Engineer: The target is an HTH hxlR-type domain-containing protein from Streptosporangiaceae.

Target sequence: MGRQESSAEFSDPTPVFQPLQLPPPASNAFDVLTRRWVPQVLYLLCQRQARFSELARALPTMSRRVLMQRLRQLEDEQLIQRIVTPGPPTRITYEITDLGAGLGATLRHAEMWGERYLKARPLP

Starting minibinder: VVEAAEEFVRENTRLHDEVSRIFGRRAERAGGEERRRYERLRDRILDELVRYQERFEELLEAEQ

Co-folded model of the target and the binder:
Amino acid sequence: MGRQESSAEFSDPTPVFQPLQLPPPASNAFDVLTRRWVPQVLYLLCQRQARFSELARALPTMSRRVLMQRLRQLEDEQLIQRIVTPGPPTRITYEITDLGAGLGATLRHAEMWGERYLKARPLP
Amino acid sequence: VVEAAEEFVRENTRLHDEVSRIFGRRAERAGGEERRRYERLRDRILDELVRYQERFEELLEAEQ
């Protein structure tokens, strides 16, 4: 004759509600991608290496000081590098790294979504 | 010319980081109006460093 296991049956057998989670890999990626101008700079450098002035001309609403700050941040994080390309003429350029280029497919998918979004918006 | 350009890149990077560190740290500790003053000084100095870099890159290419 089985006894009621009152302590076991009085435990909370119901699964707790699973809270929403933002795991570290996702959080880290979003920290990079939500920095103002960073996705744009990385997108441009995925196309080819570029001089500072070329990046500035491609993003004319961003001040040159802010562009330099973003490039320094990206260099510190090893997403880009500043290189000297031998001549003639010798020039200083920025180049995306293998780590930075890993975001290339993500940026292209964001662009694809952007195209759908533009078509879906009501025109004024 | 390559070695000089590489030295310029290292030194220009060091100066940019140093200005950012010095004035950023002081702005954080100051707060209020003093913080904004440090931030304005930092930004003005960084603007000059950027102009210097652009000029260096122009001259480097033009003289070759």

Analyst: All structures and binding outcomes here are computed, and none has been checked by experiment.

Engineer: I'm thinking about Glu6→Arg for the binder. Is it worth it?

Analyst: Probably not; binding is predicted to fall sharply. Glu6, in the binder's first helix, rests against target Val84, and with arginine the complex has no reliable placement. The target site is rich in arginines, so reversing this charge may create repulsion, although the valine contact alone doesn't explain the loss.

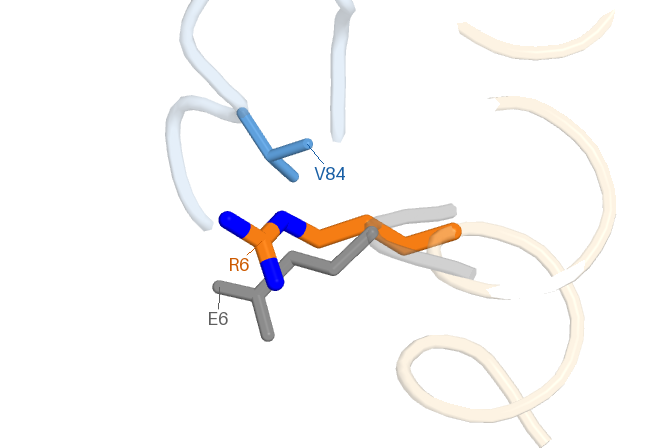
Glu6→Arg overlaid on the template's pose near target Val84, with the old side chain gray, the new one orange and target residues blue. Dashes in these pictures mark polar contacts in a single prediction; only those that persist from model to model count as bonds in the text.

Engineer: Does Val9→Ile hurt or help binding?

Analyst: It hurts badly in the prediction. Binder Val9 lies against Arg82 and Ile92 on the target's strands. Isoleucine adds only a methylene group, yet no dependable binding mode emerges. The contacts don't say why.

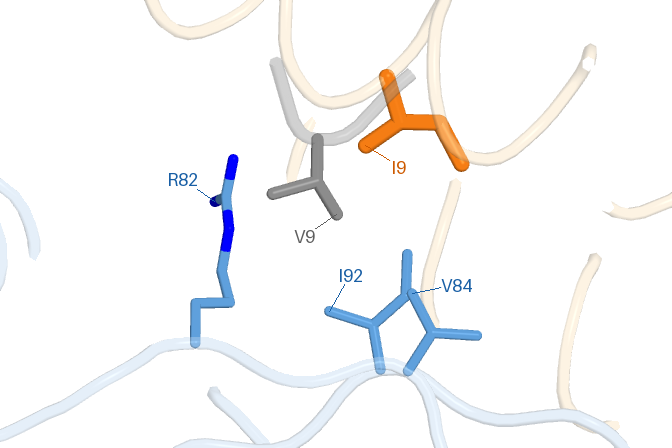
Val9→Ile overlaid on the template's pose, with target Arg82, Val84 and Ile92.

Engineer: Evaluate Glu57→Lys + Leu60→Phe: better binder, worse binder, or equivalent?

Analyst: A much worse binder, as modelled. Both sit in the binder's second helix and touch target Ile92, with Leu60 also reaching target Thr90. The candidate finds no convincing fit. Either the reversed charge or the bulkier ring could be responsible.

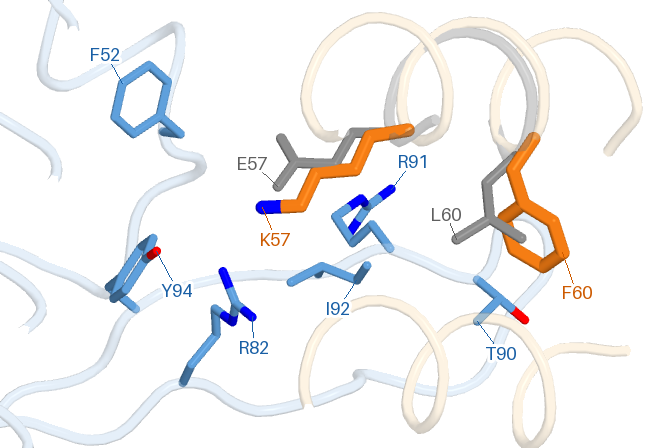
Glu57→Lys + Leu60→Phe overlaid on the template's pose, with target residues including Thr90 and Ile92.

Engineer: Does Thr13→Ser make the binder stickier?

Analyst: No, it's expected to be less sticky. Binder Thr13 leans on target Arg72 and hydrogen-bonds to target Arg82. Serine hydrogen-bonds to both but gives up the packing, presumably because it lacks the methyl group. Elsewhere, binder Gln53 gains a hydrogen bond to target Tyr94, while binder Asn12 loses its bond to Arg82.

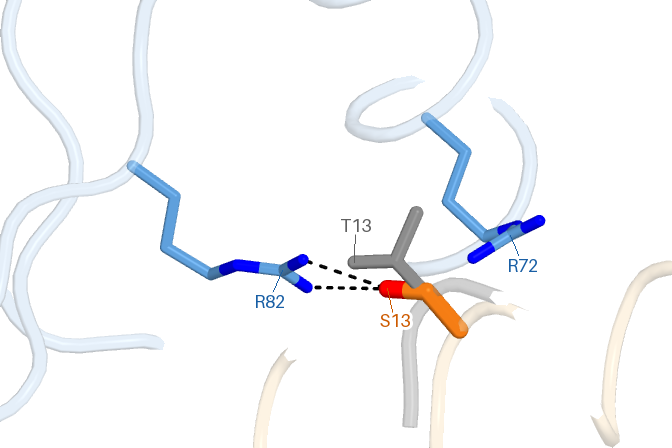
Thr13→Ser beside target Arg72 and Arg82.

Engineer: Would Val9→Ile + His16→Phe be worthwhile?

Analyst: Probably not; a large drop in binding is predicted. Binder His16 lies against the target's helical residues Met68 and Arg72, and the candidate has no reliable placement. Val9→Ile does the same alone, so we learn only that phenylalanine doesn't rescue it.

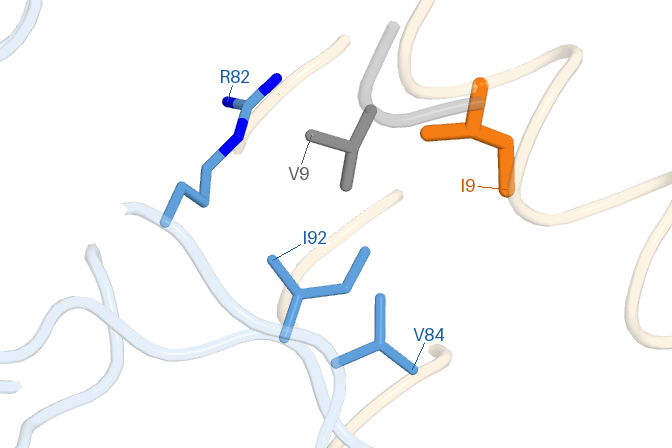
The Val9→Ile replacement overlaid on the template's pose, near target Arg82, Val84 and Ile92.

Engineer: Say whether His16→Trp hurts or helps.

Analyst: It hurts predicted binding. The binder adopts a different pose, in which tryptophan makes no consistent contact with the target, whereas histidine touches target Met68 and Arg72. The larger ring may not fit among its present neighbors.

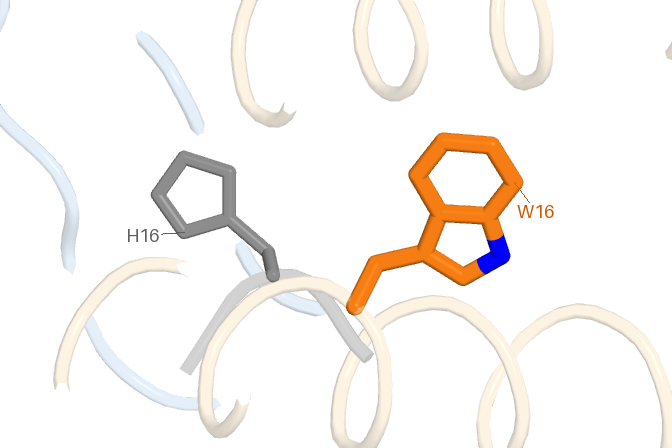
His16→Trp with the old binder overlaid on the new pose, and no target residue near enough to draw.

Engineer: Is Thr13→Ser + His16→Trp better, worse, or equivalent?

Analyst: Better, by the prediction, and it becomes the template. Binder Trp16 now lies against target Met68, Gln69 and Arg72, where a broad ring suits the long side chains. Binder Ser13 keeps the hydrogen bond to target Arg82. Binder Gln53 gains a hydrogen bond to target Tyr94, and binder Glu61 a salt bridge to target Arg91, though binder Asn12 lets go of Arg82.

Each replacement is unfavorable alone, so the gain belongs to the pair. The two positions are about a helical turn apart, and the smaller serine plausibly makes room for the ring.

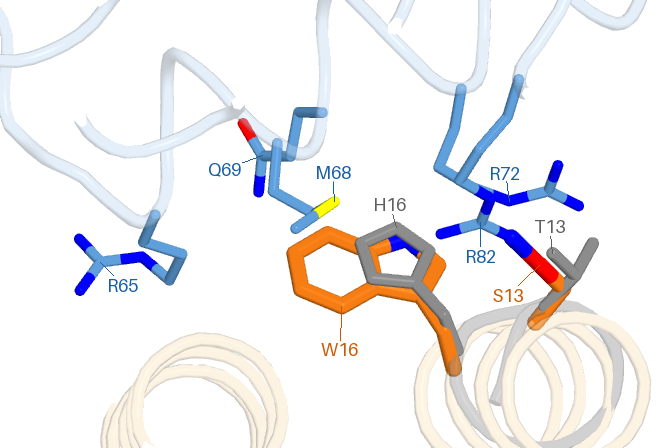
Thr13→Ser + His16→Trp with target Arg65, Met68, Gln69, Arg72 and Arg82.

Engineer: Is the binder stickier with Val2→Ile + Asp17→His?

Analyst: No, far less sticky in the model, with no credible docking. In the template, binder Val2 touches target Val84 and Pro86, and binder Asp17 forms a salt bridge with target Arg72. Histidine cannot supply that negative charge, a likely cost, but the isoleucine may contribute too.

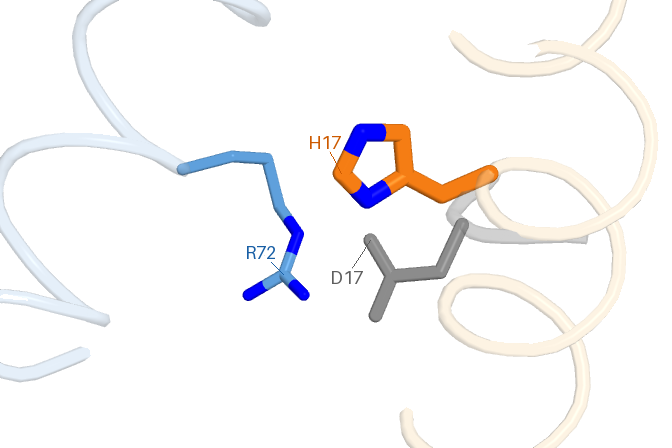
The Asp17→His replacement overlaid on the template's pose, beside target Arg72.

Engineer: What about Val2→Ser? Worth it?

Analyst: Not for binding; essentially no change is expected, and the template stays. Serine only grazes target Val84, Pro86 and Thr90. Giving up valine's nonpolar contact costs so little that this end of the binder's first helix seems peripheral.

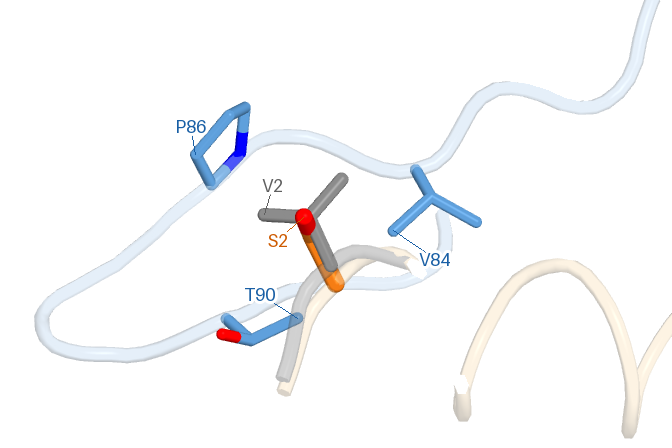
Val2→Ser near target Val84, Pro86 and Thr90.

Engineer: Does Val50→Leu + Glu61→Pro help or hurt?

Analyst: It's predicted to hurt greatly. Binder Val50 nestles among target Phe52, Arg64 and Met68, and leucine loses the Arg64 contact. Binder Glu61 forms salt bridges with target Arg51 and Arg91, whereas proline merely brushes target Pro89 and tends to disrupt helices. The pose shifts, pulling binder Val1, Val2 and Ala5 from their contacts as binder Glu6 moves to target Pro89 and Thr90. Either replacement could drive this.

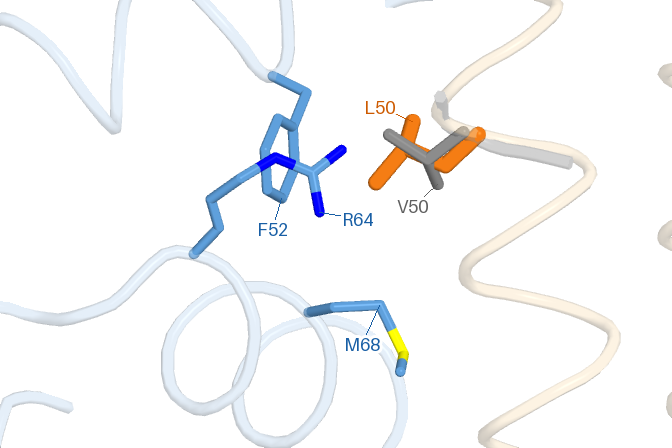
The Val50→Leu replacement with the old binder overlaid on the new pose, near target Phe52, Arg64 and Met68.

Engineer: How does Leu46→Ala + Glu54→Gln compare with the template?

Analyst: It's computed to be a far worse binder, with no trustworthy pose. Binder Leu46 rests on target Arg65, while binder Glu54 touches target Phe52 and forms a salt bridge with target Arg64. The pair removes both nonpolar surface and a complementary charge, and their effects can't be separated.

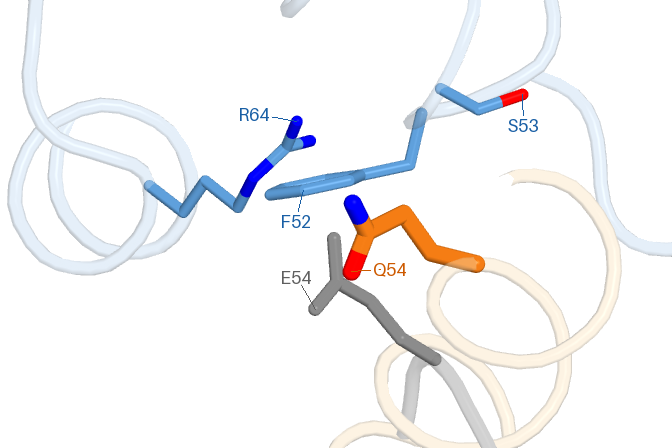
The Glu54→Gln replacement near target Phe52, Ser53 and Arg64.

Engineer: Does Ser13→Trp + Val50→Phe make it stickier?

Analyst: No, predicted binding is much weaker, and the placement becomes uncertain. Large rings replace the binder's small hydrogen-bonding partner for target Arg82 and its compact valine against target Phe52, Arg64 and Met68. Crowding at either site is plausible.

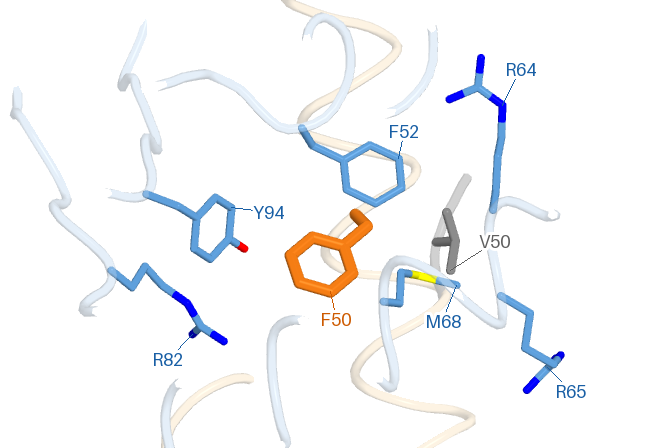
The Val50→Phe replacement among target residues including Phe52, Arg64 and Met68.

Engineer: Is Ser13→Tyr + Glu54→Gln worth making?

Analyst: Probably not; binding is expected to fall steeply, and no clear docking remains. Tyrosine keeps a hydroxyl but holds it much farther out than the serine that bonds to target Arg82. Glutamine again removes the charge facing target Arg64. Neither is isolated here.

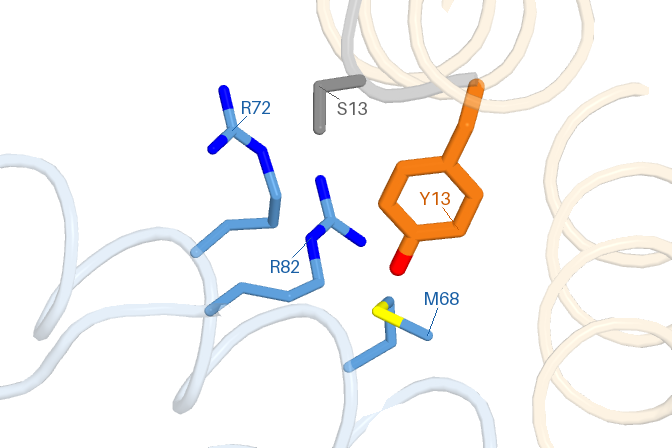
The Ser13→Tyr replacement overlaid on the template's pose, near target Met68, Arg72 and Arg82.

Engineer: Tell me whether Ser13→Trp + Gln64→Val helps or hurts.

Analyst: It hurts a great deal, as modelled. Binder Trp13 contacts target Met68 and Arg82 but lacks serine's hydrogen bond. At the binder's tail, Gln64 touches target Pro89, while valine finds no lasting partner. The pose shifts, with binder Val1, Val2 and Ala5 losing contacts and binder Glu6 moving to target Pro86 and Thr90. Every candidate with a ring at position 13 fares poorly, which suggests limited room, though each carries another replacement.

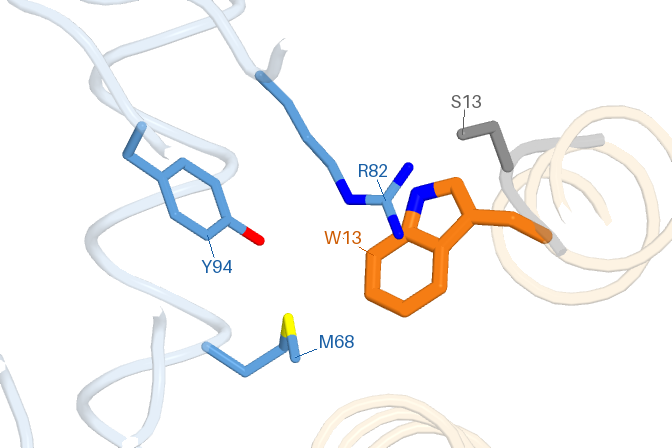
The Ser13→Trp replacement with the old binder overlaid on the new pose, near target Met68, Arg82 and Tyr94.

Engineer: Evaluate Glu57→Asp + Leu60→Arg.

Analyst: A much worse binder is predicted, in a different pose. Both original residues cover target Ile92. The shorter aspartate only skims target Arg51, and arginine keeps no stable contact where leucine also reaches target Thr90. This patch probably prefers nonpolar cover, including glutamate's longer carbon chain.

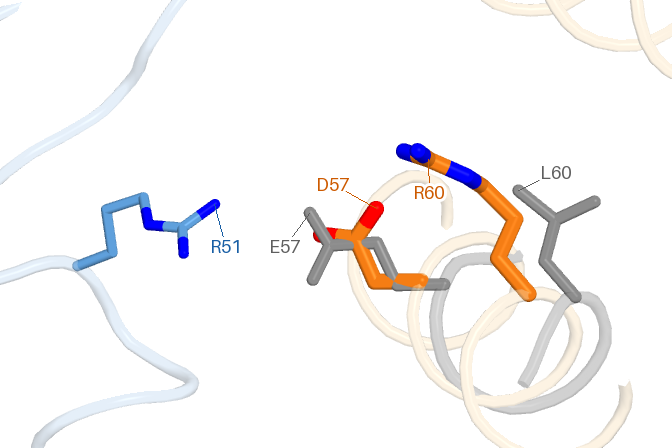
Glu57→Asp + Leu60→Arg with the old binder overlaid on the new pose, near target Arg51.

Engineer: Would Gln53→Glu + Glu61→Arg be stickier?

Analyst: No, far less sticky by prediction, with no dependable binding mode. Binder Gln53 touches target Met68 and hydrogen-bonds to target Arg82 and Tyr94, so glutamate may put a charge in a partly enclosed spot. Arginine at binder position 61 would face target Arg51 and Arg91, turning attraction into repulsion. Both are plausible causes.

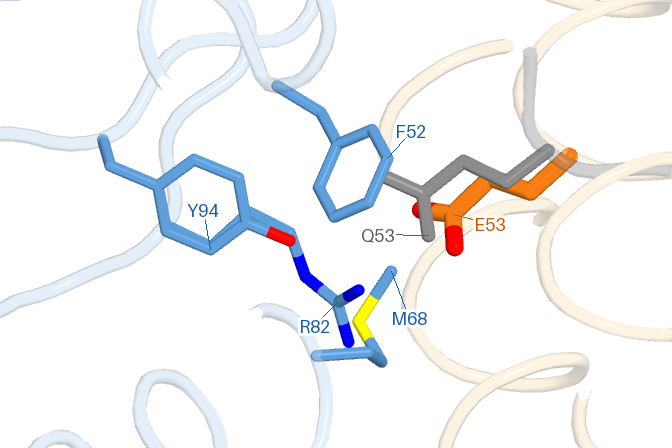
The Gln53→Glu replacement overlaid on the template's pose, with target Phe52, Met68, Arg82 and Tyr94.

Engineer: I'm considering Ser13→Trp + Val50→Asp. Worth it?

Analyst: Probably not; a large loss of binding is predicted, and the candidate has no reliable placement. Besides the bulk facing target Arg82, it puts a carboxylate where valine meets target Phe52 and Met68. Burying that charge could be costly even with target Arg64 nearby, but the tryptophan prevents a separate verdict.

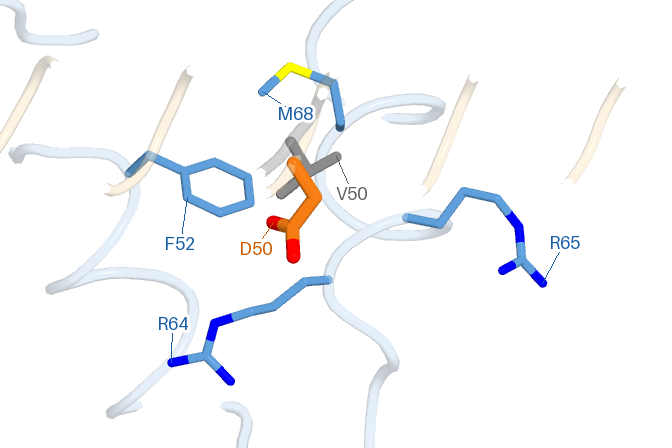
The Val50→Asp replacement overlaid on the template's pose, with target Phe52, Arg64, Arg65 and Met68.

Engineer: Does Gln53→Tyr hurt or help?

Analyst: It helps predicted binding, and the candidate becomes the template. Tyrosine keeps the contact with target Met68 and the hydrogen bond to target Tyr94, and trades the bond to target Arg82 for contact with target Phe52. A ring with a polar tip seems well suited to this mixed surface. Binder Ser13 also gains a hydrogen bond to target Arg72, while binder Glu57 reaches target Arg51 and bonds to the backbone of Phe52.

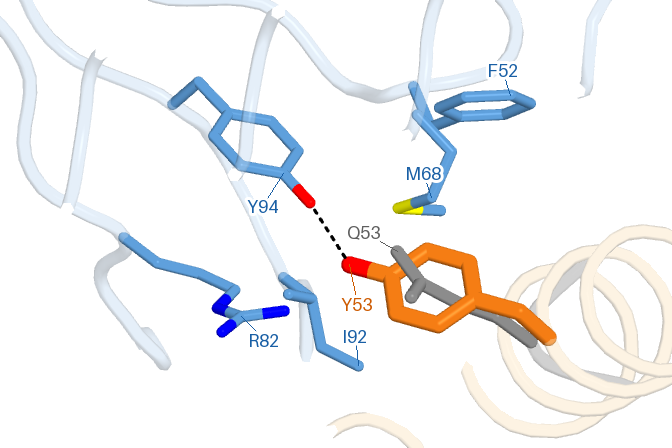
Gln53→Tyr among target Phe52, Met68, Arg82, Ile92 and Tyr94.

Engineer: Is Ala5→Val + Val9→Ile better, worse, or equivalent?

Analyst: Better, according to the model, so both carry forward. Binder Ala5 touches target Val84, and valine extends that contact to target Ile92. Binder Ile9 keeps its predecessor's contacts with target Arg82 and Ile92, and binder Glu61 now also lies against target Arg51 and Arg91. The branched side chains probably cover the strands more fully. Val9→Ile is strongly unfavorable in the starting design, so its effect appears to depend on context, either Val5 or the replacements already kept.

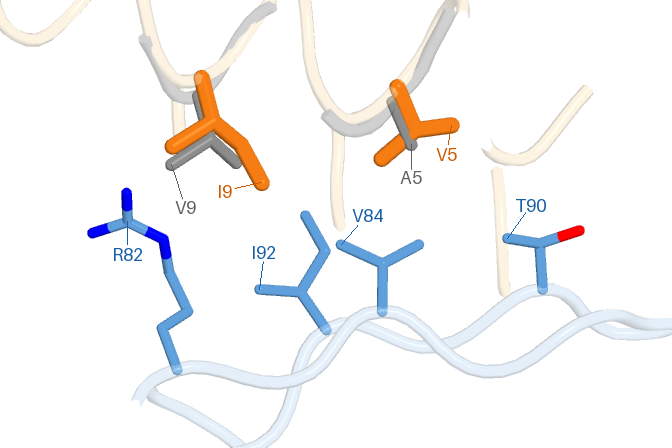
Ala5→Val + Val9→Ile with target Arg82, Val84, Thr90 and Ile92.

Engineer: Which design comes out best overall?

Analyst: That last candidate, carrying Ala5→Val + Val9→Ile + Thr13→Ser + His16→Trp + Gln53→Tyr. It is predicted to bind far better than the start, with a confidently modelled interface.

Final sequence: VVEAVEEFIRENSRLWDEVSRIFGRRAERAGGEERRRYERLRDRILDELVRYYERFEELLEAEQ

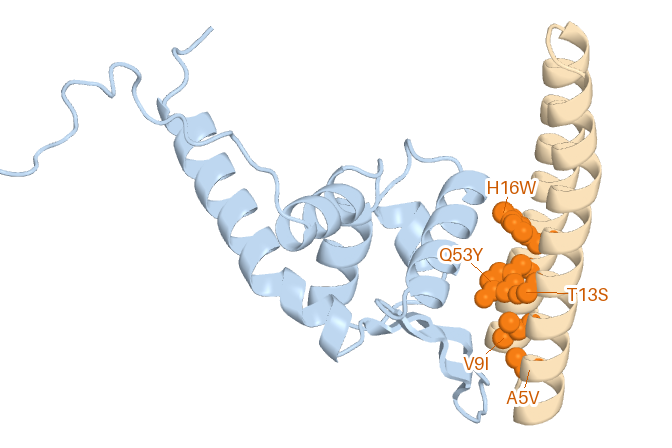
The final complex, with the target pale blue, the binder pale orange and side chains that differ from the start as orange spheres.

Engineer: So what does this target want from a binder?

Analyst: The predictions favor a closely fitted nonpolar center. Binder Val5, Ile9, Phe56 and Leu60 cover target Ile92 and its surroundings, and compact Val50 sits against target Phe52 and Met68. Rings are favored at two binder positions: tyrosine at 53, bonding to target Tyr94, and tryptophan at 16, against target Met68, Gln69 and Arg72, when paired with the small serine at 13.

Around that center, acidic binder residues meet the target's arginines: Asp17 with Arg72, Asp43 and Asp47 with Arg65, Glu54 with Arg64, and Glu61 with Arg51 and Arg91. Binder position 2 tolerates serine.

The predictions argue against arginine at binder position 6. Less directly, since the evidence comes from paired replacements, they disfavor removing those acids, adding positive charge at 57, 60 or 61, placing rings at 13, and adding bulk or charge at 50. Neighboring replacements are best judged together, because one that lowers predicted binding alone can be part of a better design.